# Substitutions in a minibinder against a cyanobacterial L-dopachrome isomerase

An exposed β-strand edge beside a largely nonpolar groove poses a twofold chemical problem: a binder must satisfy backbone hydrogen bonds while fitting side chains into the adjoining space. A 92-residue minibinder was modelled against such a site on L-dopachrome isomerase from Cyanophyceae. All structures and binding effects described here were computed, and none was measured.

Target sequence: MPLIKLQTPLKPEPAAVEALLKSLSAALAKQVGKLEAYVMTAFEGGIPMTFAGSGDPCCYVEIKIDTPTA

Starting binder: DSSLRITLFIKLTEEDDDSFKVTALVNIYDENTGTRKEMTMEAKVKKKDGKEPSFFKAIYSLIVFALKLIPDPEDFKPEDLQSFLYFLALLQ

Predicted starting complex, target first:
Amino acid sequence: MPLIKLQTPLKPEPAAVEALLKSLSAALAKQVGKLEAYVMTAFEGGIPMTFAGSGDPCCYVEIKIDTPTA
Amino acid sequence: DSSLRITLFIKLTEEDDDSFKVTALVNIYDENTGTRKEMTMEAKVKKKDGKEPSFFKAIYSLIVFALKLIPDPEDFKPEDLQSFLYFLALLQ
Repeated sequence: MPLIKLQTPLKPEPAAVEALLKSLSAALAKQVGKLEAYVMTAFEGGIPMTFAGSGDPCCYVEIKIDTPTA
Repeated sequence: DSSLRITLFIKLTEEDDDSFKVTALVNIYDENTGTRKEMTMEAKVKKKDGKEPSFFKAIYSLIVFALKLIPDPEDFKPEDLQSFLYFLALLQ
């Protein structure tokens, strides 16, 4: 099941998050050639995060795609 | 099953009173073969009205760019990622 998960300390408006997730879902389905019904996207906002020890604004993104085994 | 994982970490760092630095760290890991690739890039972005660029436009564009790596990461050149981050900096 293709998945995009985002994590950030930012707290955007729920409508902006929904629009982002819908756009990512369509893009992921198209790129991997799967039906969008198999795609999952998730967002976690407002969480404490650091990068390289810095508290600067950041975002972590994980894209997970099941690959067939031979 | 195994999975292909692409992870991105995107950070905006204030450089001076009219610019930010965008740092992107991209990791690609294929669990089936154990293949790993890592790329890092930095781009300077001019502040718009003294504010950070639209973070969500940056995130969306970077994810779309990273998705292009799925068919064949070996066709990807570091210059392509740099050009994409530069394009992203213009979207603010």

The binder's first strand paired with the target backbone from Pro57 to Thr67, while its first helix lay against target residues including Leu20, Leu24 and Leu28. Each candidate was made from, and compared with, the best design so far.

## The paired strand

The first candidate was I6R/F9L/A66L. Binder Ile6 had paired with and packed against target Ile63, Phe9 had touched target Phe51 and Tyr60, and Ala66 had grazed target Ile63. The set was predicted to weaken binding greatly. No reliable pose emerged, though placing arginine in a nonpolar environment was a plausible cause.

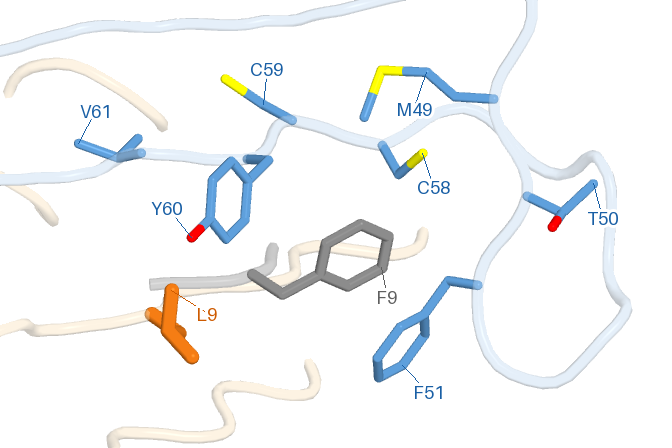
F9L near target Phe51 and Tyr60, with the variant overlaid on the earlier pose (old side chain gray, new orange, target blue). Here and below, any dashes link polar atoms that lie close in one sampled model; the text goes by what most predictions agree on, which may be fewer bonds.

In R5D/P73G/L81S, only binder Arg5 had a steady contact, lying against the like-charged target Lys64. Predicted binding was about unchanged. Asp5 scarcely reached Lys64, so the charge reversal apparently created no useful ion pair.

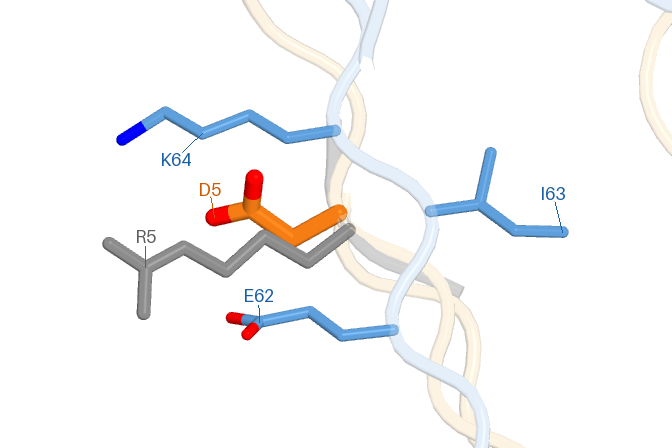
R5D beside target Glu62, Ile63 and Lys64.

S2I/S3N/M39V replaced binder Ser2, hydrogen-bonded to target Thr67; Ser3, marginally touching target Ile65 to Thr67; and Met39, away from the interface. Interaction was expected to be favoured, and all three substitutions were carried forward. Ile2 kept the backbone pairing and packed on target Ile65, while Asn3 remained marginal and Val39 made no steady contact. The added nonpolar packing may have helped, but it was not isolated.

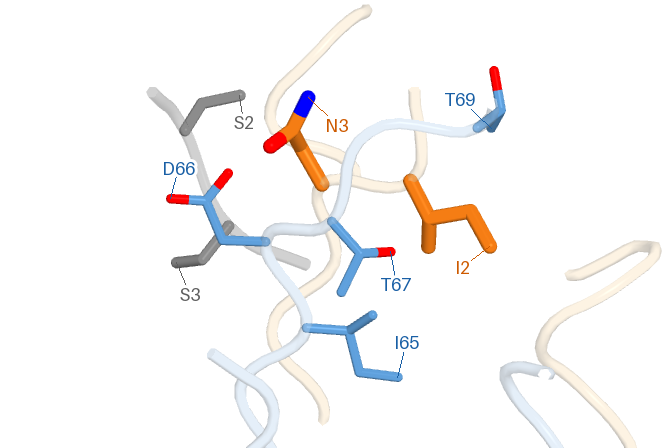
S2I/S3N near target Ile65 to Thr67, with the old binder overlaid on the new pose.

## Around target Pro57 and Cys58

L12K/F55M altered binder Leu12, which had skimmed target Pro57, and Phe55, which had covered target Leu10, Pro57, Cys58 and Cys59. In a word, the prediction was worse. Lys12 formed a backbone hydrogen bond with Pro57, but Met55 retained only Cys58, suggesting that the flexible side chain covered this patch poorly.

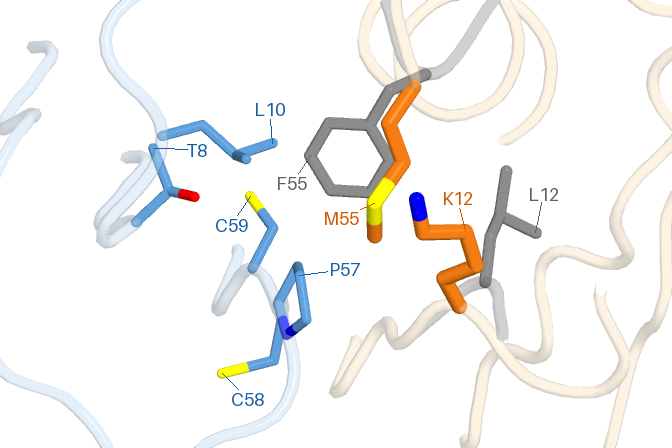
L12K/F55M near target Leu10, Pro57, Cys58 and Cys59.

R5D/F55I/I63A revisited binder Arg5, near target Lys64, and Phe55, on the same patch. It also shortened binder Ile63, which had contacted target Ile4, Leu6, Leu24 and Val61. The computed effect on binding was roughly neutral. Asp5 lay near the like-charged target Glu62, Ile55 held Leu10, Pro57 and Cys58, and Ala63 kept only Leu24. Isoleucine seemed an adequate cover, although the contacts did not explain why alanine was tolerated.

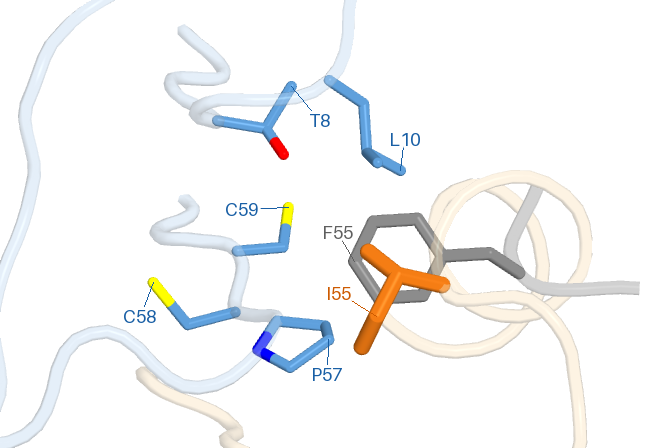
F55I against target Leu10, Pro57 and Cys58.

## The binder's N-terminus and nearby helix

D1H/I2N replaced binder Asp1, which had rested on target Pro68, and Ile2, which had engaged target Ile65 and Thr67. The pair was predicted to have little effect on binding. Both new residues made only glancing contact, while binder Leu4 gained packing on Ile65. Isoleucine therefore appeared dispensable at position 2, at least in this combination.

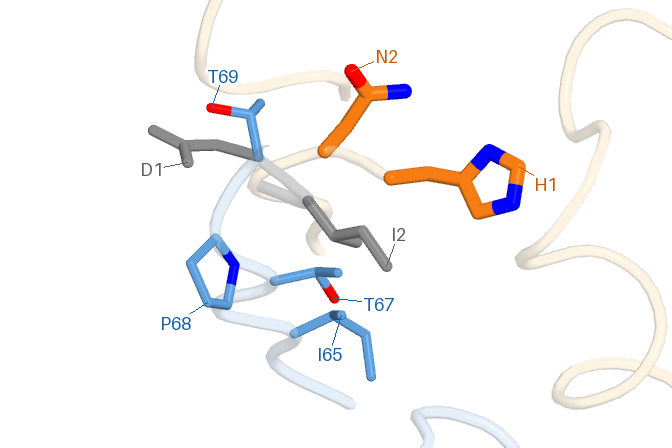
D1H/I2N beside target Ile65, Thr67, Pro68 and Thr69.

I2S/L4W/I6F changed binder Ile2, Leu4 and Ile6, whose backbones had paired with target Thr67, Ile65 and Ile63, respectively. Relative to the best design so far, modelled binding was much weaker. The pairings survived, and Trp4 and Phe6 packed on their partners, so lost contacts offered little explanation. The larger rings may have strained the fit.

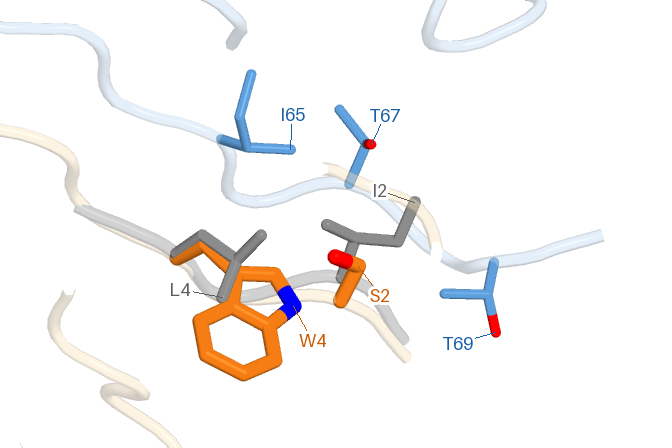
I2S/L4W near target Ile65, Thr67 and Thr69.

I2N/L67P/K68R combined binder Ile2, beside target Ile65 and Thr67, with two helical positions. Leu67 had packed on target Ala27, Leu28, Gln31 and Ile63, and Lys68 had brushed Gln31. Interaction was expected to be strongly disfavoured. Asn2 stayed paired and Arg68 stayed peripheral, but Pro67 touched only Gln31. Since I2N had been tolerated earlier, the likelier culprit was proline, which lacks the amide hydrogen that a helix needs.

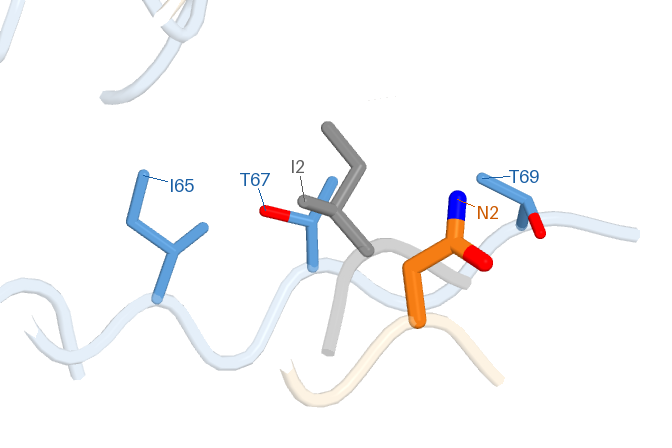
I2N near target Ile65 and Thr67.

## The groove and its rim

L4Y/Y60K replaced binder Leu4, paired with target Ile65, and binder Tyr60, which had lain across target Leu20, Ser23 and Leu24. The computed verdict, in a word, was worse. Tyr4 added packing on Ile65, while Lys60 kept Leu20 and hydrogen-bonded to Ser23 but lost Leu24. A polar bond may have been a poor exchange for the ring's broad surface.

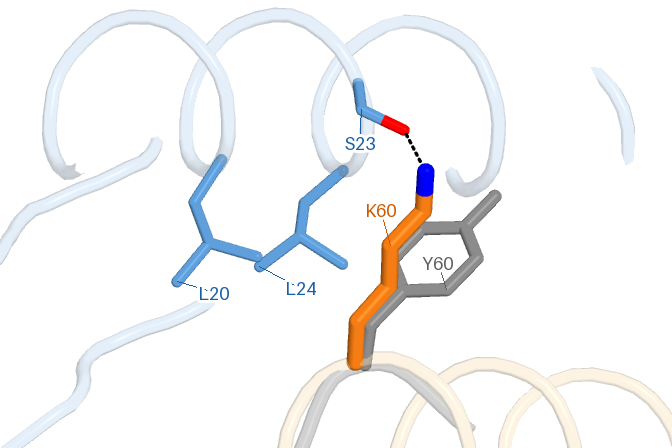
Y60K beside target Leu20, Ser23 and Leu24.

In I2L/R5I/L8F, binder Ile2 had contacted target Ile65 and Thr67, Arg5 had been near target Lys64, and Leu8 had paired with and packed on target Val61. The predicted effect on binding was strongly negative. Leu2 preserved its contacts, and Ile5 packed on Lys64. Phe8 reached target Ile63 as binder Ile6 lost its packing there, which suggested crowding.

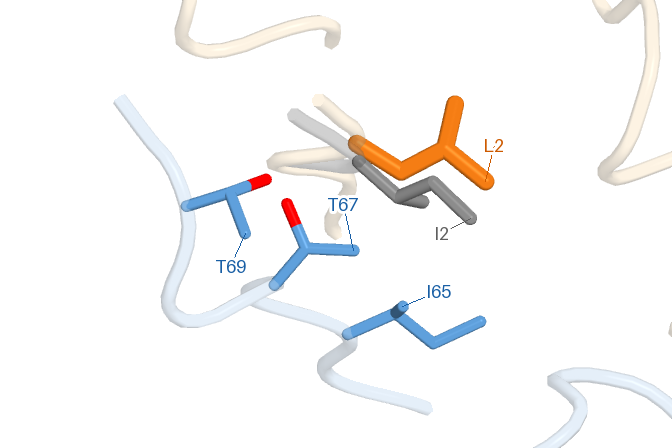
I2L near target Ile65 and Thr67.

D18K/P71L/F87V involved binder Asp18 and Phe87, neither in steady contact, and Pro71, at the fringe of target Gln31. The set was predicted to weaken binding. Leu71 packed on target Gln31, Val32 and Ile65, but binder Phe55 lost target Cys58 and binder Tyr60 lost target Leu20. The local gain may have come at the expense of the helix's seating.

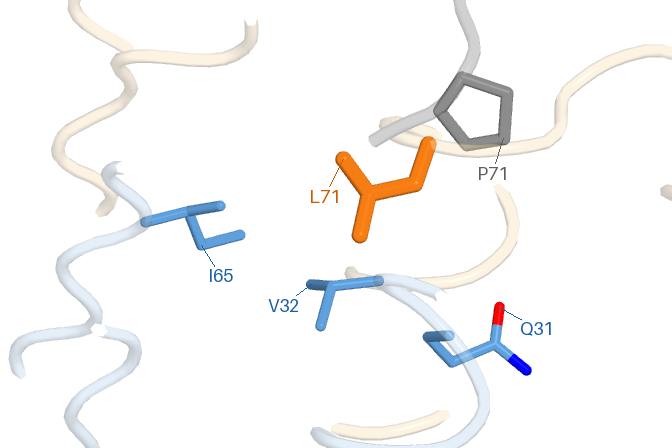
P71L against target Gln31, Val32 and Ile65.

I2A/I6L/Y60R changed binder Ile2, Ile6 and Tyr60, which had packed on target Ile65, Ile63 and the Leu20–Leu24 surface, respectively. Modelled binding fell below that of the best design so far. Ala2 lost its packing, whereas Leu6 retained its contacts. Like lysine before it, Arg60 hydrogen-bonded to target Ser23 and gave up Leu24, again hinting that the ring suited this surface better.

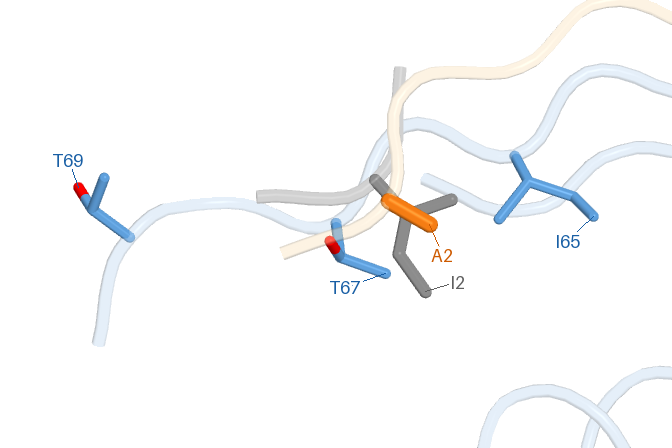
I2A near target Ile65 and Thr67.

## The strand and helix together

D1E/L8I replaced binder Asp1, on target Pro68, and Leu8, on target Val61. Interaction was expected to be disfavoured. Glu1 formed a hydrogen bond with target Thr69 involving the backbone. Ile8 remained paired with Val61 but no longer packed on it, perhaps because branching closer to the backbone shortened its reach.

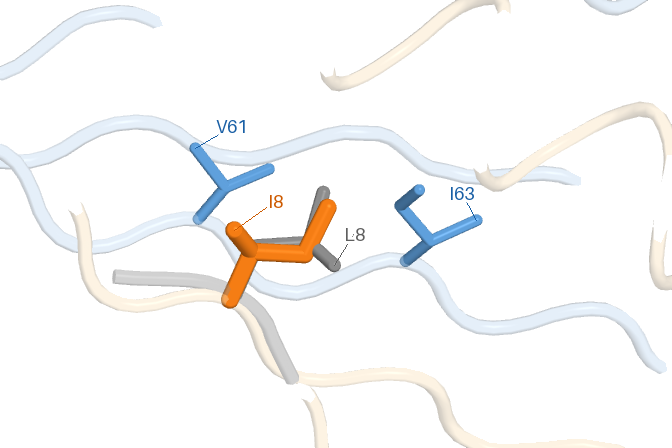
L8I beside target Val61 and Ile63.

I59W/I63W enlarged binder Ile59, which had touched target Cys59, and binder Ile63, which had touched target Ile4, Leu6, Leu24 and Val61. Put briefly, the prediction was far worse. Trp59 newly reached target Leu6, Thr8 and Leu20, and Trp63 reached Ala27 and Leu28. However, binder Ile6, Phe9 and Phe55 each lost packing, consistent with an overfilled groove.

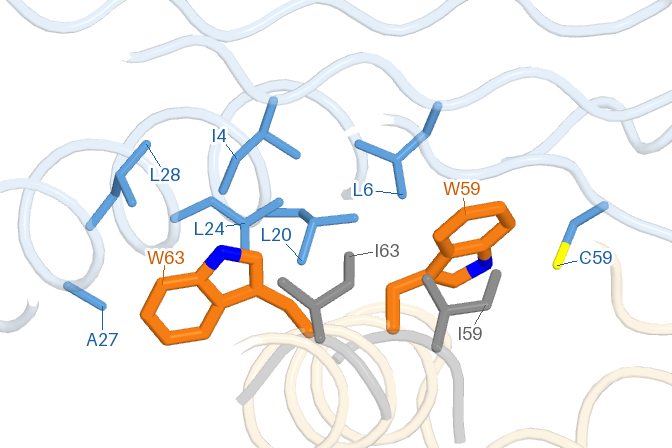
I59W/I63W among target Leu6, Leu20, Leu24, Leu28 and Cys59.

D1S/T7K altered binder Asp1, against target Pro68, and Thr7, against target Tyr60. The predicted effect on binding was positive, and both substitutions were carried forward. Ser1 contacted target Pro68 and Thr69, Lys7 stayed on Tyr60, and binder Lys11 regained target Phe51. Both changes made the binder more positive, which might suit nearby target Glu62 and Asp66, although no new salt bridge appeared.

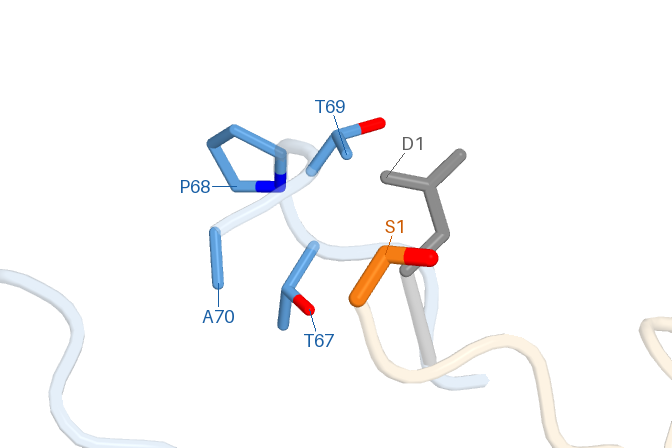
D1S beside target Thr67, Pro68 and Thr69.

L8I/L12M replaced binder Leu8, paired with and packed on target Val61, and Leu12, paired with target Pro57. The combination was predicted to weaken binding. Both backbone pairings persisted, but Ile8 again lost its packing, and binder Ile63 again lost target Leu6. The recurrence with a different accompanying substitution implicated L8I.

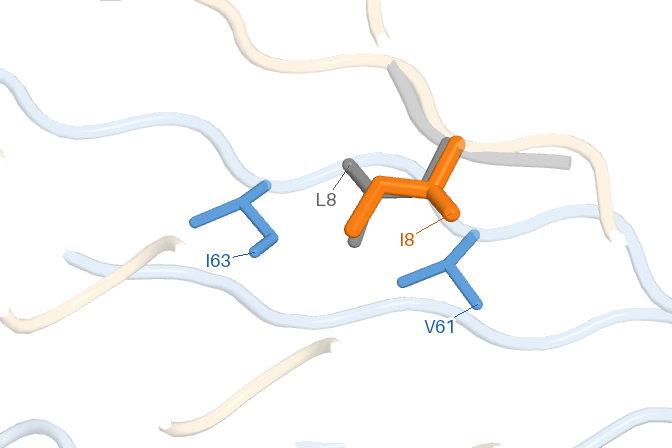
L8I near target Val61 and Ile63.

## The resulting interface

The best design overall carried D1S/S2I/S3N/T7K/M39V. It had a confidently modelled interface and was predicted to bind far better than the starting design.

Final binder: SINLRIKLFIKLTEEDDDSFKVTALVNIYDENTGTRKEVTMEAKVKKKDGKEPSFFKAIYSLIVFALKLIPDPEDFKPEDLQSFLYFLALLQ

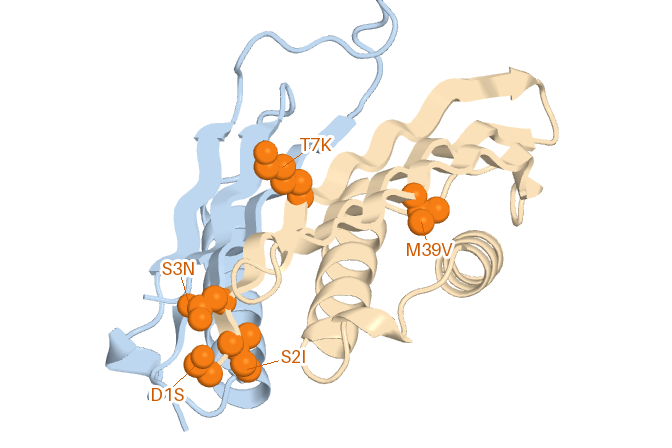
The final complex, with the target pale blue, the binder pale orange and side chains differing from the start as orange spheres.

Although no substitution was tested alone, the predictions favoured a binder strand paired from target Pro57 to Thr67, with moderately sized aliphatic side chains: Leu4, Ile6, Leu12 and especially Leu8 against target Val61. On the binder's helix, they favoured phenylalanine or isoleucine at position 55 over target Leu10, Pro57 and Cys58, tyrosine at 60 across target Leu20 and Leu24, and leucine at 67 against target Ala27 and Leu28. Isoleucine suited binder positions 59 and 63, with alanine also tolerated at 63. Ser1, Ile2 and Lys7 accompanied the gains, while the binder's first two positions and position 5 allowed some variation.

The predictions disfavoured candidates with aromatic rings at binder positions 4, 6 or 8, isoleucine at 8, tryptophans at 59 and 63, basic residues at 6 or 60, or proline at 67. A close fit that preserved the seating of both strand and helix appeared to matter more than added contacts.